Client: The target is a winged helix DNA-binding domain-containing protein from Actinomycetota, possibly just one domain of it: MTTRDILSPRALNRALLERQLLLERASMPALDAIEHLAGLQAQAPLAPYIGLWTRVRDFSPSELAELITERRAVRAHVMRGTIHLLSADDYLALRPLHQSLHGRLFGSTAFARNLDGLDLEEIRQAGEALLIAKPRTRTEIARLLSERWPEHDPESLAYAVTYLVPTVQVPPRGV

The starting minibinder is: QDDFDSLQSGSAFEKFLSSGKYEPIGVRIDGLNLTFYFRNLETGEIEEQDYNVEDIDVSLEELLDLFDVLMILAIQLRRQ

Backbone model:
Amino acid sequence: MTTRDILSPRALNRALLERQLLLERASMPALDAIEHLAGLQAQAPLAPYIGLWTRVRDFSPSELAELITERRAVRAHVMRGTIHLLSADDYLALRPLHQSLHGRLFGSTAFARNLDGLDLEEIRQAGEALLIAKPRTRTEIARLLSERWPEHDPESLAYAVTYLVPTVQVPPRGV
Amino acid sequence: QDDFDSLQSGSAFEKFLSSGKYEPIGVRIDGLNLTFYFRNLETGEIEEQDYNVEDIDVSLEELLDLFDVLMILAIQLRRQ
């Protein structure tokens, strides 16, 4: 199997893309691998480091840490709310689609109905500011947002943030 | 052509590309619009499949399934 087969019908299966580089580890920059894999699963902050370690020959963790610090790779919610690490270029190209789909998904939920009358953009901005400041759990976001919107359901506020914030900011440890 | 005209679900799109009858050759991404370009390997002609997230009349879940497939393909094609 050659590397050029990566764009064959198998390119449509994310699991097969990830497995291909495990079988034939790539000699390429980490950012190129991230783009080749159409993003890396990143629900846990360390997951993309392990993903690159197993797939990229001579990968250094500092390479990815620098990409994240310089915002050349970003953690973002993708189609179904899972978190992936994308190159900034791929993220920006797809951002209007992701935002529209996530907004529609959130709008169909009971959580959105619990927030009727509120400005969802204001909630998004507040949540984004909290996540930029430091890593936070959904429970912490709910508590902090309830200080500003005490008459509304805290869980619904926190879920709005998870759907509407286009990137999930988790400060890198020690970078 | 019936397979080409029915690309409104993720599973249909995956089967379409697995058929070996079409070669994906390009993508244009413009806000809420995606256009994919395919070479029909039987005729040599270039055919288009257009998507706009607001125009597809399926359930939200079916739309998300379709766009999972489209996003992977779009990322792969941007590098060609």
């Amino acid at each position: 199997m050659t590397t050029r087969d990566i764009l064959s019908p198998r390119a449509l299966n994310r699991a097969l893309l990830e497995r291909q580089l495990l079988l034939e580890r790539a000699s390429m920059p980490a950012l190129d691998a991230i783009e080749h894999l159409a993003g890396l699963q990143a629900q846990a902050p360390l997951a993309p480091y392990i993903g690159l370690w197993t797939r990229v020959r001579d990968f250094s963790p500092s390479e990815l840490a620098e990409l994240i610090t310089e915002r050349r790779a970003v953690r973002a919610h993708v189609m179904r709310g899972t978190i992936h690490l994308l190159s900034a270029d791929d993220y920006l190209a797809l951002r209007p689609l992701h935002q529209s789909l996530h907004g529609r998904l959130f709008g169909s939920t009971a959580f959105a109905r619990n927030l009727d009358g509120l400005d969802l953009e204001e909630i998004r901005q507040a949540g984004e500011a909290l996540l930029i400041a430091k890593p936070r759990t959904r429970t912490e976001i709910a508590r902090l947002l309830s200080e500003r919107w005490p008459e509304h359901d805290p869980e619904s506020l926190a879920y709005a943030v998870t759907y509407l914030v286009p990137t999930v900011q988790v400060p890198p440890r020690g970078v | 052509q019936d397979d080409f005209d029915s690309l409104q679900s993720g599973s249909a799109f995956e089967k379409f590309l697995s058929s070996g009858k079409y070669e994906p050759i390009g993508v244009r991404i413009d806000g809420l619009n995606l256009t994919f370009y395919f070479r029909n390997l039987e005729t040599g002609e270039i055919e288009e499949q257009d998507y706009n997230v607001e125009d597809i009349d399926v359930s939200l879940e079916e739309l998300l399934d379709l766009f999972d497939v489209l996003m992977i393909l779009a990322i792969q094609l941007r590098r060609q």

Consultant: No binder here has been made or tested, so all structures and binding effects are predictions.

Client: Evaluate the effect on affinity of mutating the binder's Val53 to Arg, Leu60 to Met and Leu63 to Lys.

Consultant: Predicted affinity falls sharply, and no reliable pose emerges. In the starting design, our reference, loop residue Val53 and Leu63 in helix 2 touch target Leu101, while Leu60 touches target Leu105. Positive charges probably suit this greasy patch poorly, especially near target Arg104, which hydrogen-bonds to the backbone of Val53.

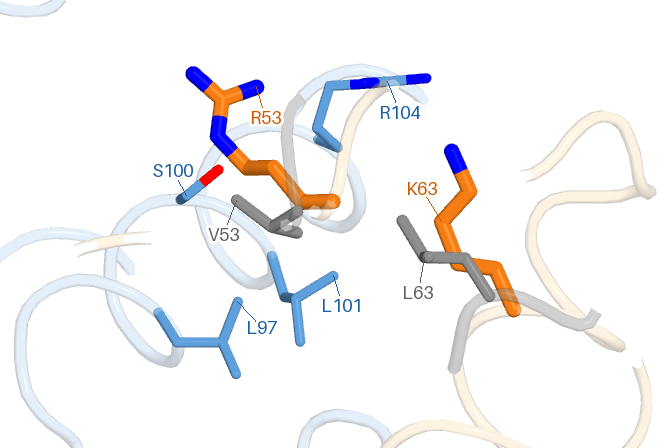
Val53 to Arg and Leu63 to Lys near target Leu101 and Arg104, with old side chains gray, new ones orange and target residues blue. Throughout, dashed lines are the polar contacts of just the one model drawn; the description keeps to bonds found in a majority of the models.

Client: Does the variant with Ile29 to Val and Ile72 to Leu bind less well than the reference?

Consultant: Yes, it is predicted to bind far less well, with no dependable placement. Ile29 in strand 1 rests on target Ala93, and Ile72 in helix 2 on target Leu12 and Arg14. Both replacements stay hydrophobic, so size or branching may matter, but the contacts do not explain so large a loss.

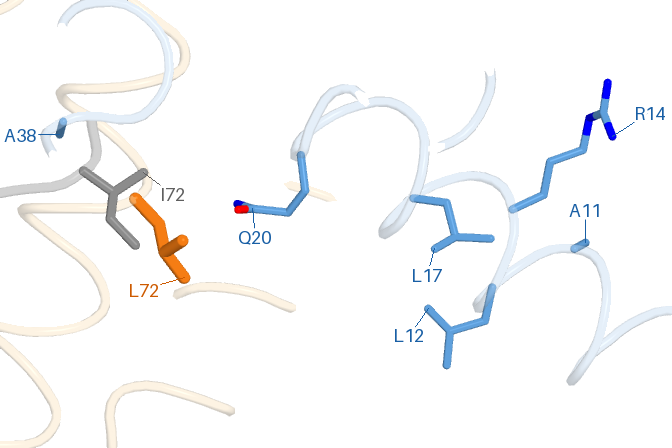
Ile72 to Leu near target Leu12, Arg14 and Ala38.

Client: Do Phe67 to Gly, Leu73 to Ile and Ile75 to Phe leave affinity intact?

Consultant: No, predicted affinity drops steeply and the pose becomes uncertain. All three lie in helix 2: Phe67 meets target Leu101, Leu73 meets target Leu12, and Ile75 fits against target Ala38, Asp90 and Leu94. Glycine removes a ring and tends to destabilize helices, while phenylalanine could crowd position 75.

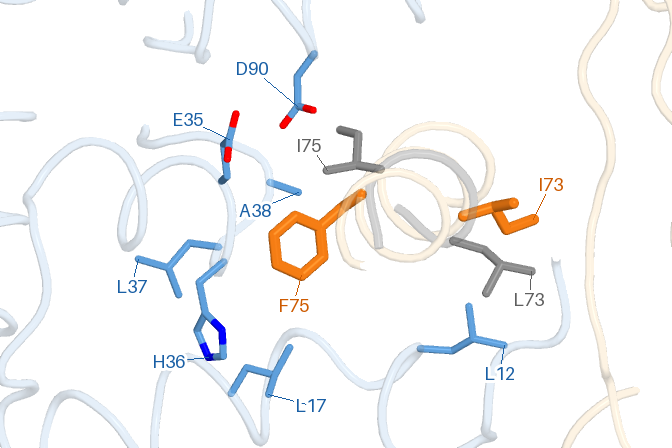
Ile75 to Phe and Leu73 to Ile near target Leu12, Ala38 and Asp90.

Client: Would Leu32 to Tyr and Ile75 to Tyr help or hurt the interaction?

Consultant: They are predicted to hurt badly, leaving no trustworthy pose. Loop residue Leu32 normally lies against target Pro96 and Leu97. This is another aromatic ring at 75, so that space may favor a compact side chain, though neither ring appears without other mutations.

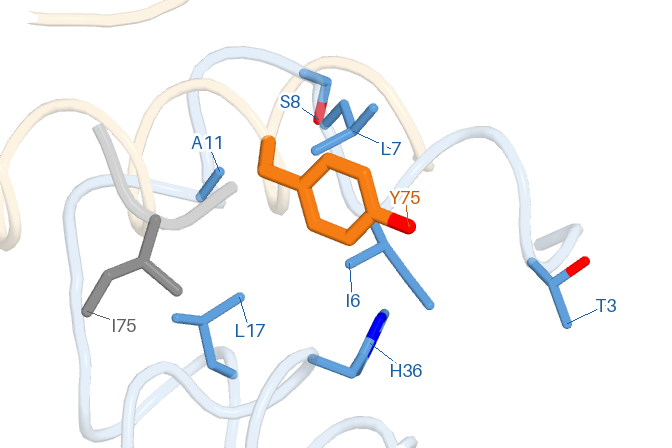
Ile75 to Tyr, overlaid on the reference pose, with target Ile6, Leu7, Leu17 and His36.

Client: Evaluate how Arg78 to Lys and Gln80 to Arg affect the binder compared with the reference.

Consultant: It probably underperforms by a wide margin, and the prediction settles on no clear pose. Arg78 in helix 2 forms a salt bridge with target Asp90 and touches target Ala93, while terminal Gln80 has no lasting contact. Lysine keeps the charge but lacks arginine's broad, hydrogen-bonding tip, which may matter here.

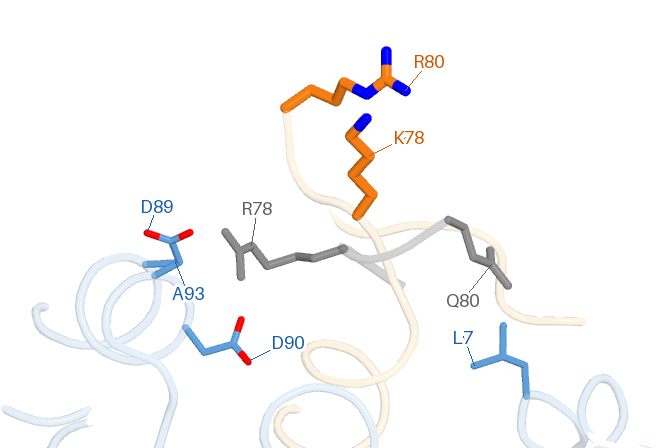
Arg78 to Lys and Gln80 to Arg, overlaid on the reference pose, with target Asp89, Asp90 and Ala93.

Client: Is binding worse or better with Val53 to His, Asp65 to Gln and Arg79 to Ile?

Consultant: Much worse, by prediction, with no credible pose. In helix 2, Asp65 pairs with target Arg80, and Arg79 with target Glu35 and Asp90. The replacements cannot form those salt bridges, and isoleucine offers the acids no hydrogen bond either. Histidine may also disturb the packing of position 53 on target Leu101.

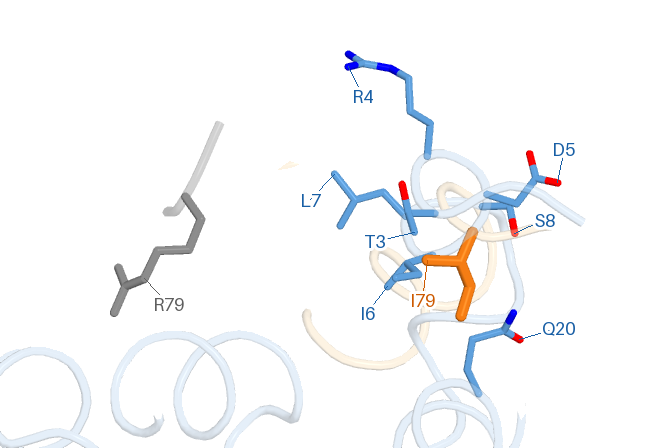
Arg79 to Ile, overlaid on the reference pose, with target Arg4, Asp5, Ile6 and Leu7.

Client: Evaluate the effect of Leu64 to Gln and Val69 to Tyr on affinity.

Consultant: Predicted affinity decreases greatly, and the binder shifts. Position 64 in helix 2 leaves target Leu101 and Leu105 for target Met79. Val69 touches target Leu12, but Tyr69 finds no stable partner. The binder's Glu14 and Leu17 also lose that leucine, and Ile29 loses target Ala93. The bulky tyrosine may be dislodging this edge of the interface.

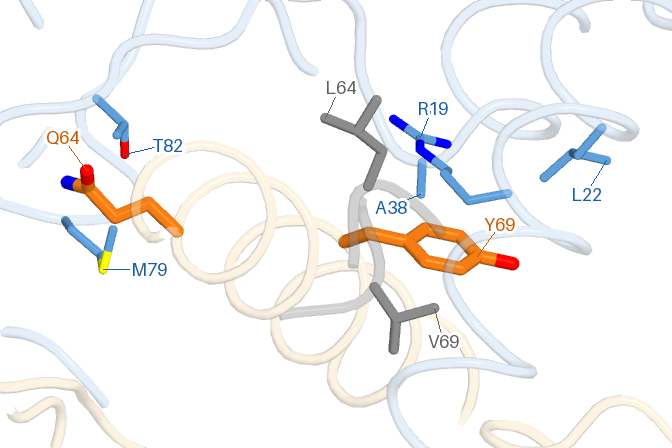
Leu64 to Gln and Val69 to Tyr, with the old binder overlaid on the new pose, near target Arg19, Leu22 and Met79.

Client: Does the variant with Val53 to Ser and Ile72 to Tyr bind less well than the reference?

Consultant: Yes, far less well in the prediction, which gives no reliable pose. Serine offers target Leu101 little hydrophobic surface, and tyrosine may be too large for the space Ile72 occupies beside target Leu12 and Arg14. Either could be responsible.

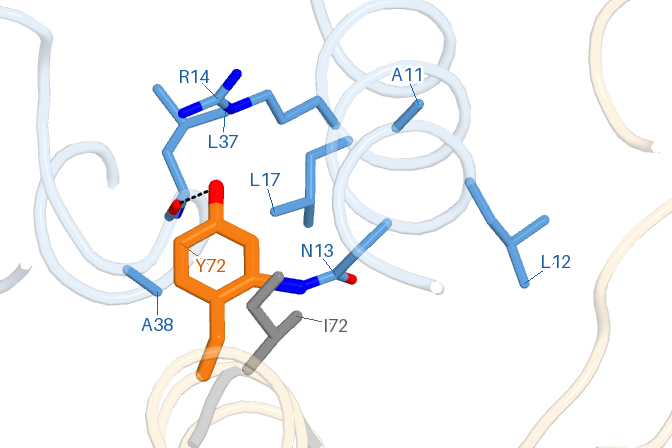
Ile72 to Tyr near target Leu12, Arg14, Leu17 and Ala38.

Client: Do Glu54 to Asp, Leu63 to Phe and Arg79 to His leave affinity intact?

Consultant: Predicted affinity actually increases, and this variant becomes the reference. Loop residue Glu54 only grazes target Ser100 and Arg104, whereas the shorter Asp54 hydrogen-bonds to Ser100. Phe63 keeps target Leu101 and also reaches Arg104. His79 replaces the salt bridges to target Glu35 and Asp90 with hydrogen bonds and packing, while Arg78 gains a salt bridge to target Asp89.

These gains seem to outweigh the lost contacts of binder Glu14, Leu32 and Ile72 with target Leu12, Pro96 and Arg14, respectively. No single mutation can take the credit.

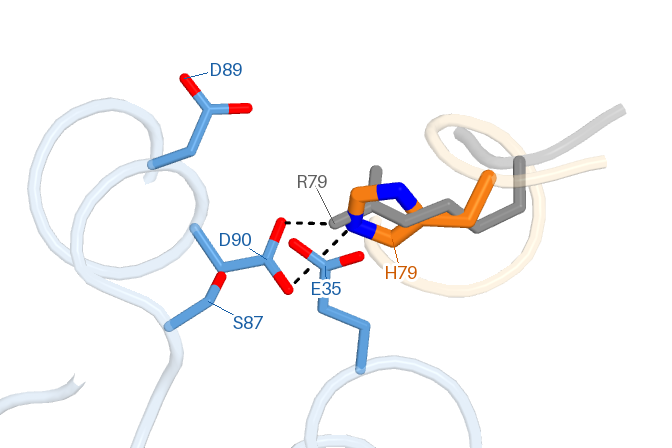
Arg79 to His near target Glu35, Asp89 and Asp90.

Client: Would the binder mutations Leu17 to Ser and Phe67 to Leu help or hurt?

Consultant: They are predicted to hurt severely, and the pose moves. The binder's Leu17, in helix 1, covers target Pro9 and Leu12, contacts that serine gives up. Phe67 now spans target Leu97, His98 and Leu101, but Leu67 keeps only Leu101. Leu32 and Leu64 pick up target Pro96 and Leu101, respectively, apparently too little to compensate.

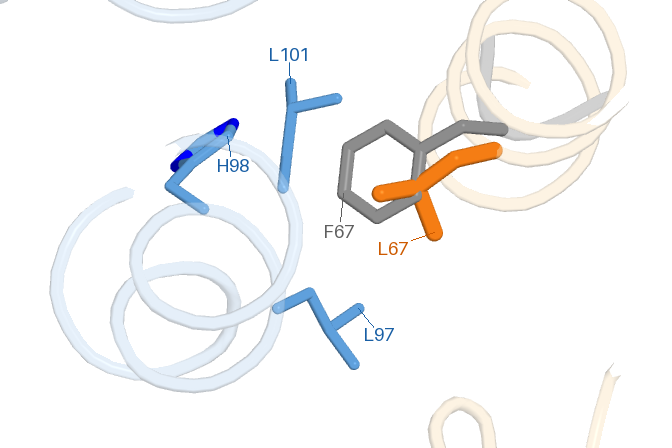
Phe67 to Leu beside target Leu97, His98 and Leu101.

Client: Evaluate how Ser18 to Asp, Phe63 to Ala and Ile72 to Thr compare with the reference.

Consultant: The variant probably binds far more weakly, in a shifted pose. Position 18 in helix 1 loses target Pro9, and Ala63 cannot reach target Leu101 or Arg104. Thr72 leaves target Leu12 and merely brushes Ala38 and Met79. The binder's Met71 also loses target His98, and Arg78 its bridge to target Asp89. Shrinking two hydrophobic side chains plausibly loosens helix 2.

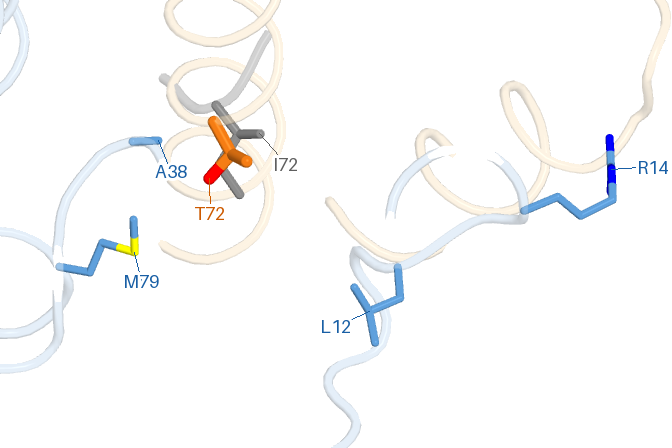
Ile72 to Thr near target Leu12, Arg14, Ala38 and Met79.

Client: Is binding worse or better with Pro24 to Met and Leu73 to Lys?

Consultant: Predicted binding is much worse, with no convincing placement. Pro24 in strand 1 has no regular contact, whereas Leu73 sits against target Leu12. A charge on that hydrophobic spot is the likelier cause, although replacing proline could also affect the fold.

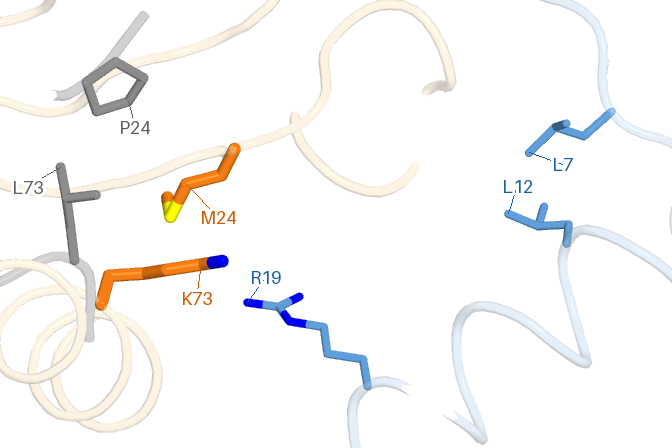
Leu73 to Lys and Pro24 to Met near target Leu7, Leu12 and Arg19.

Client: Evaluate the effect of Phe67 to Leu and Leu77 to Phe on affinity.

Consultant: Predicted affinity decreases. Position 77 in helix 2 makes no steady contact with either side chain. Leu67 again keeps target Leu101 but loses Leu97 and His98. Leu32 and Leu64 gain the same contacts as in the earlier Leu67 variant, while Met71 loses target Leu94. The repeated loss at 67 suggests that a flat ring fits there better than leucine.

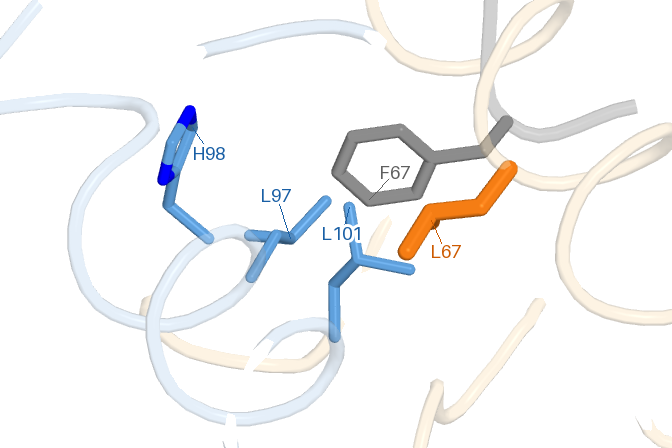
Phe67 to Leu with target Leu97, His98 and Leu101.

Client: Does the binder with Leu17 to Lys, Leu64 to Gln and Phe67 to Ile bind less well than the reference?

Consultant: Yes, it is expected to bind far less well, and it shifts. Lys17 loses target Pro9 and Leu12, and Ile67 retains only a glancing contact with target Leu97. Gln64 keeps target Arg80, which Leu64 touches in this reference, and adds Leu101 and Leu105, while Leu32 regains target Pro96. The contacts therefore point to positions 17 and 67 as the likely trouble.

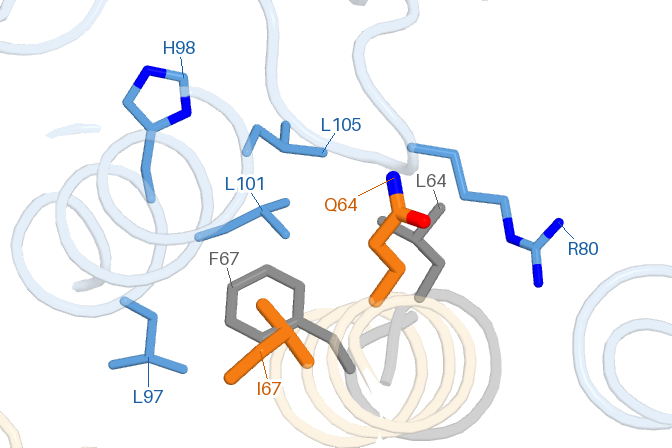
Leu64 to Gln and Phe67 to Ile near target Arg80, Leu97, His98, Leu101 and Leu105.

Client: Do Pro24 to Met, Asp55 to Ser and Ile56 to Leu leave affinity intact?

Consultant: Yes, predicted affinity is about the same, so the reference stays. Met24 reaches target Leu7. In the loop, Ser55 drops a faint contact with target Arg104, while Leu56 preserves the backbone hydrogen bond to it. Ile29, Leu32 and Ile72 gain target Leu94, Pro96 and Arg14, respectively, without evident benefit. That Met24 is tolerated here casts more suspicion on Lys73 in their earlier pairing.

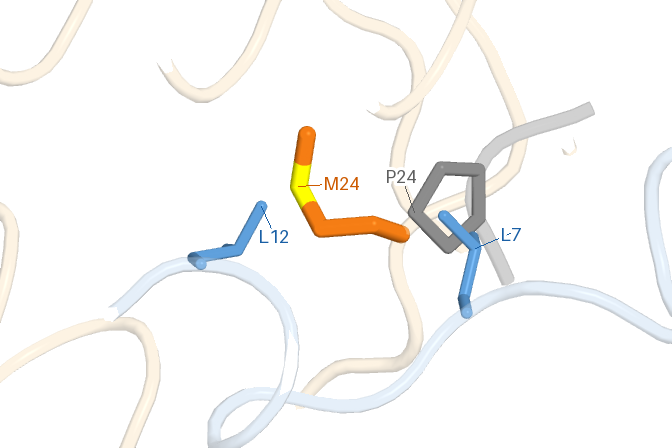
Pro24 to Met near target Leu7 and Leu12.

Client: Would Leu64 to Gln and Phe67 to His help or hurt?

Consultant: They are predicted to help, and both are carried forward. His67 still lies against target His98 and Leu101 and now hydrogen-bonds to the backbone of target Leu97, which phenylalanine's ring cannot do. Gln64 only skims target Arg80, Leu101 and Leu105. Pro24, Ile29 and Leu32 gain target Leu12, Leu94 and Pro96, respectively. Histidine is the more plausible contributor, since Gln64 also appears in two much weaker variants, but no step separates them.

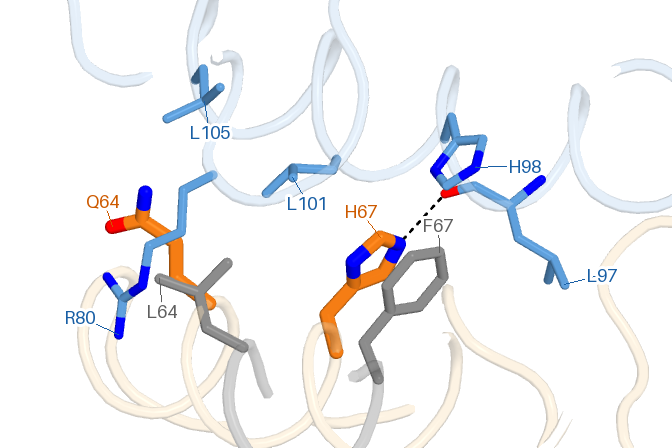
Phe67 to His and Leu64 to Gln near target Arg80, Leu97, His98, Leu101 and Leu105.

Client: Which design is best overall?

Consultant: This last one, which has a confidently modelled interface and is predicted to bind far better than the start. It carries Glu54 to Asp, Leu63 to Phe, Leu64 to Gln, Phe67 to His and Arg79 to His: QDDFDSLQSGSAFEKFLSSGKYEPIGVRIDGLNLTFYFRNLETGEIEEQDYNVDDIDVSLEEFQDLHDVLMILAIQLRHQ

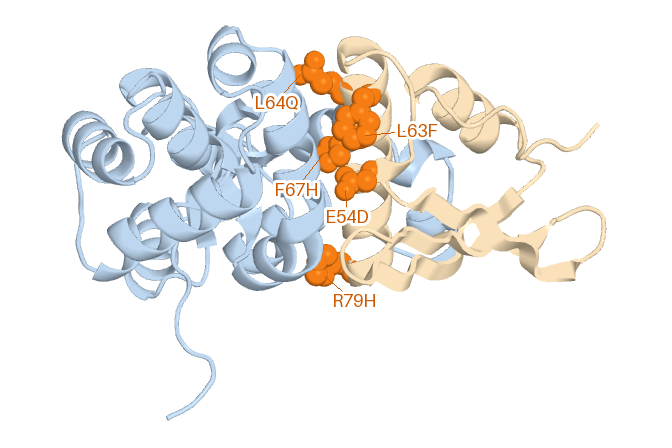
The final complex, with the target pale blue, the binder pale orange and side chains that differ from the start as orange spheres.

Client: What does this target want from a binder?

Consultant: The predictions favor a helix with hydrophobic packing and well-placed polar partners. Binder Leu60, Phe63, His67 and Met71 cover the target surface from Leu94 to Leu105, helped by Ile29, Leu32, Leu34 and Val53. Position 63 seems to want a large hydrophobic side chain, and 67 a flat ring, preferably one that can hydrogen-bond. Isoleucine suits 72 and 75, and leucine suits 73, against target Leu12.

Among polar contacts, the predictions favor Asp65 and Asp68 opposite target Arg80, with Arg78 and His79 facing the acidic cluster of target Glu35, Asp89 and Asp90. The binder's loop offers Asp54 to target Ser100, and backbone hydrogen bonds at 53 and 56 to target Arg104.

They disfavor aromatic rings at binder positions 69, 72 and 75, polar or charged replacements at 17, 53 and 73, lysine or alanine at 63, loss of the ring at 67, and lysine at 78. Every step combines mutations, so each of these preferences remains an inference.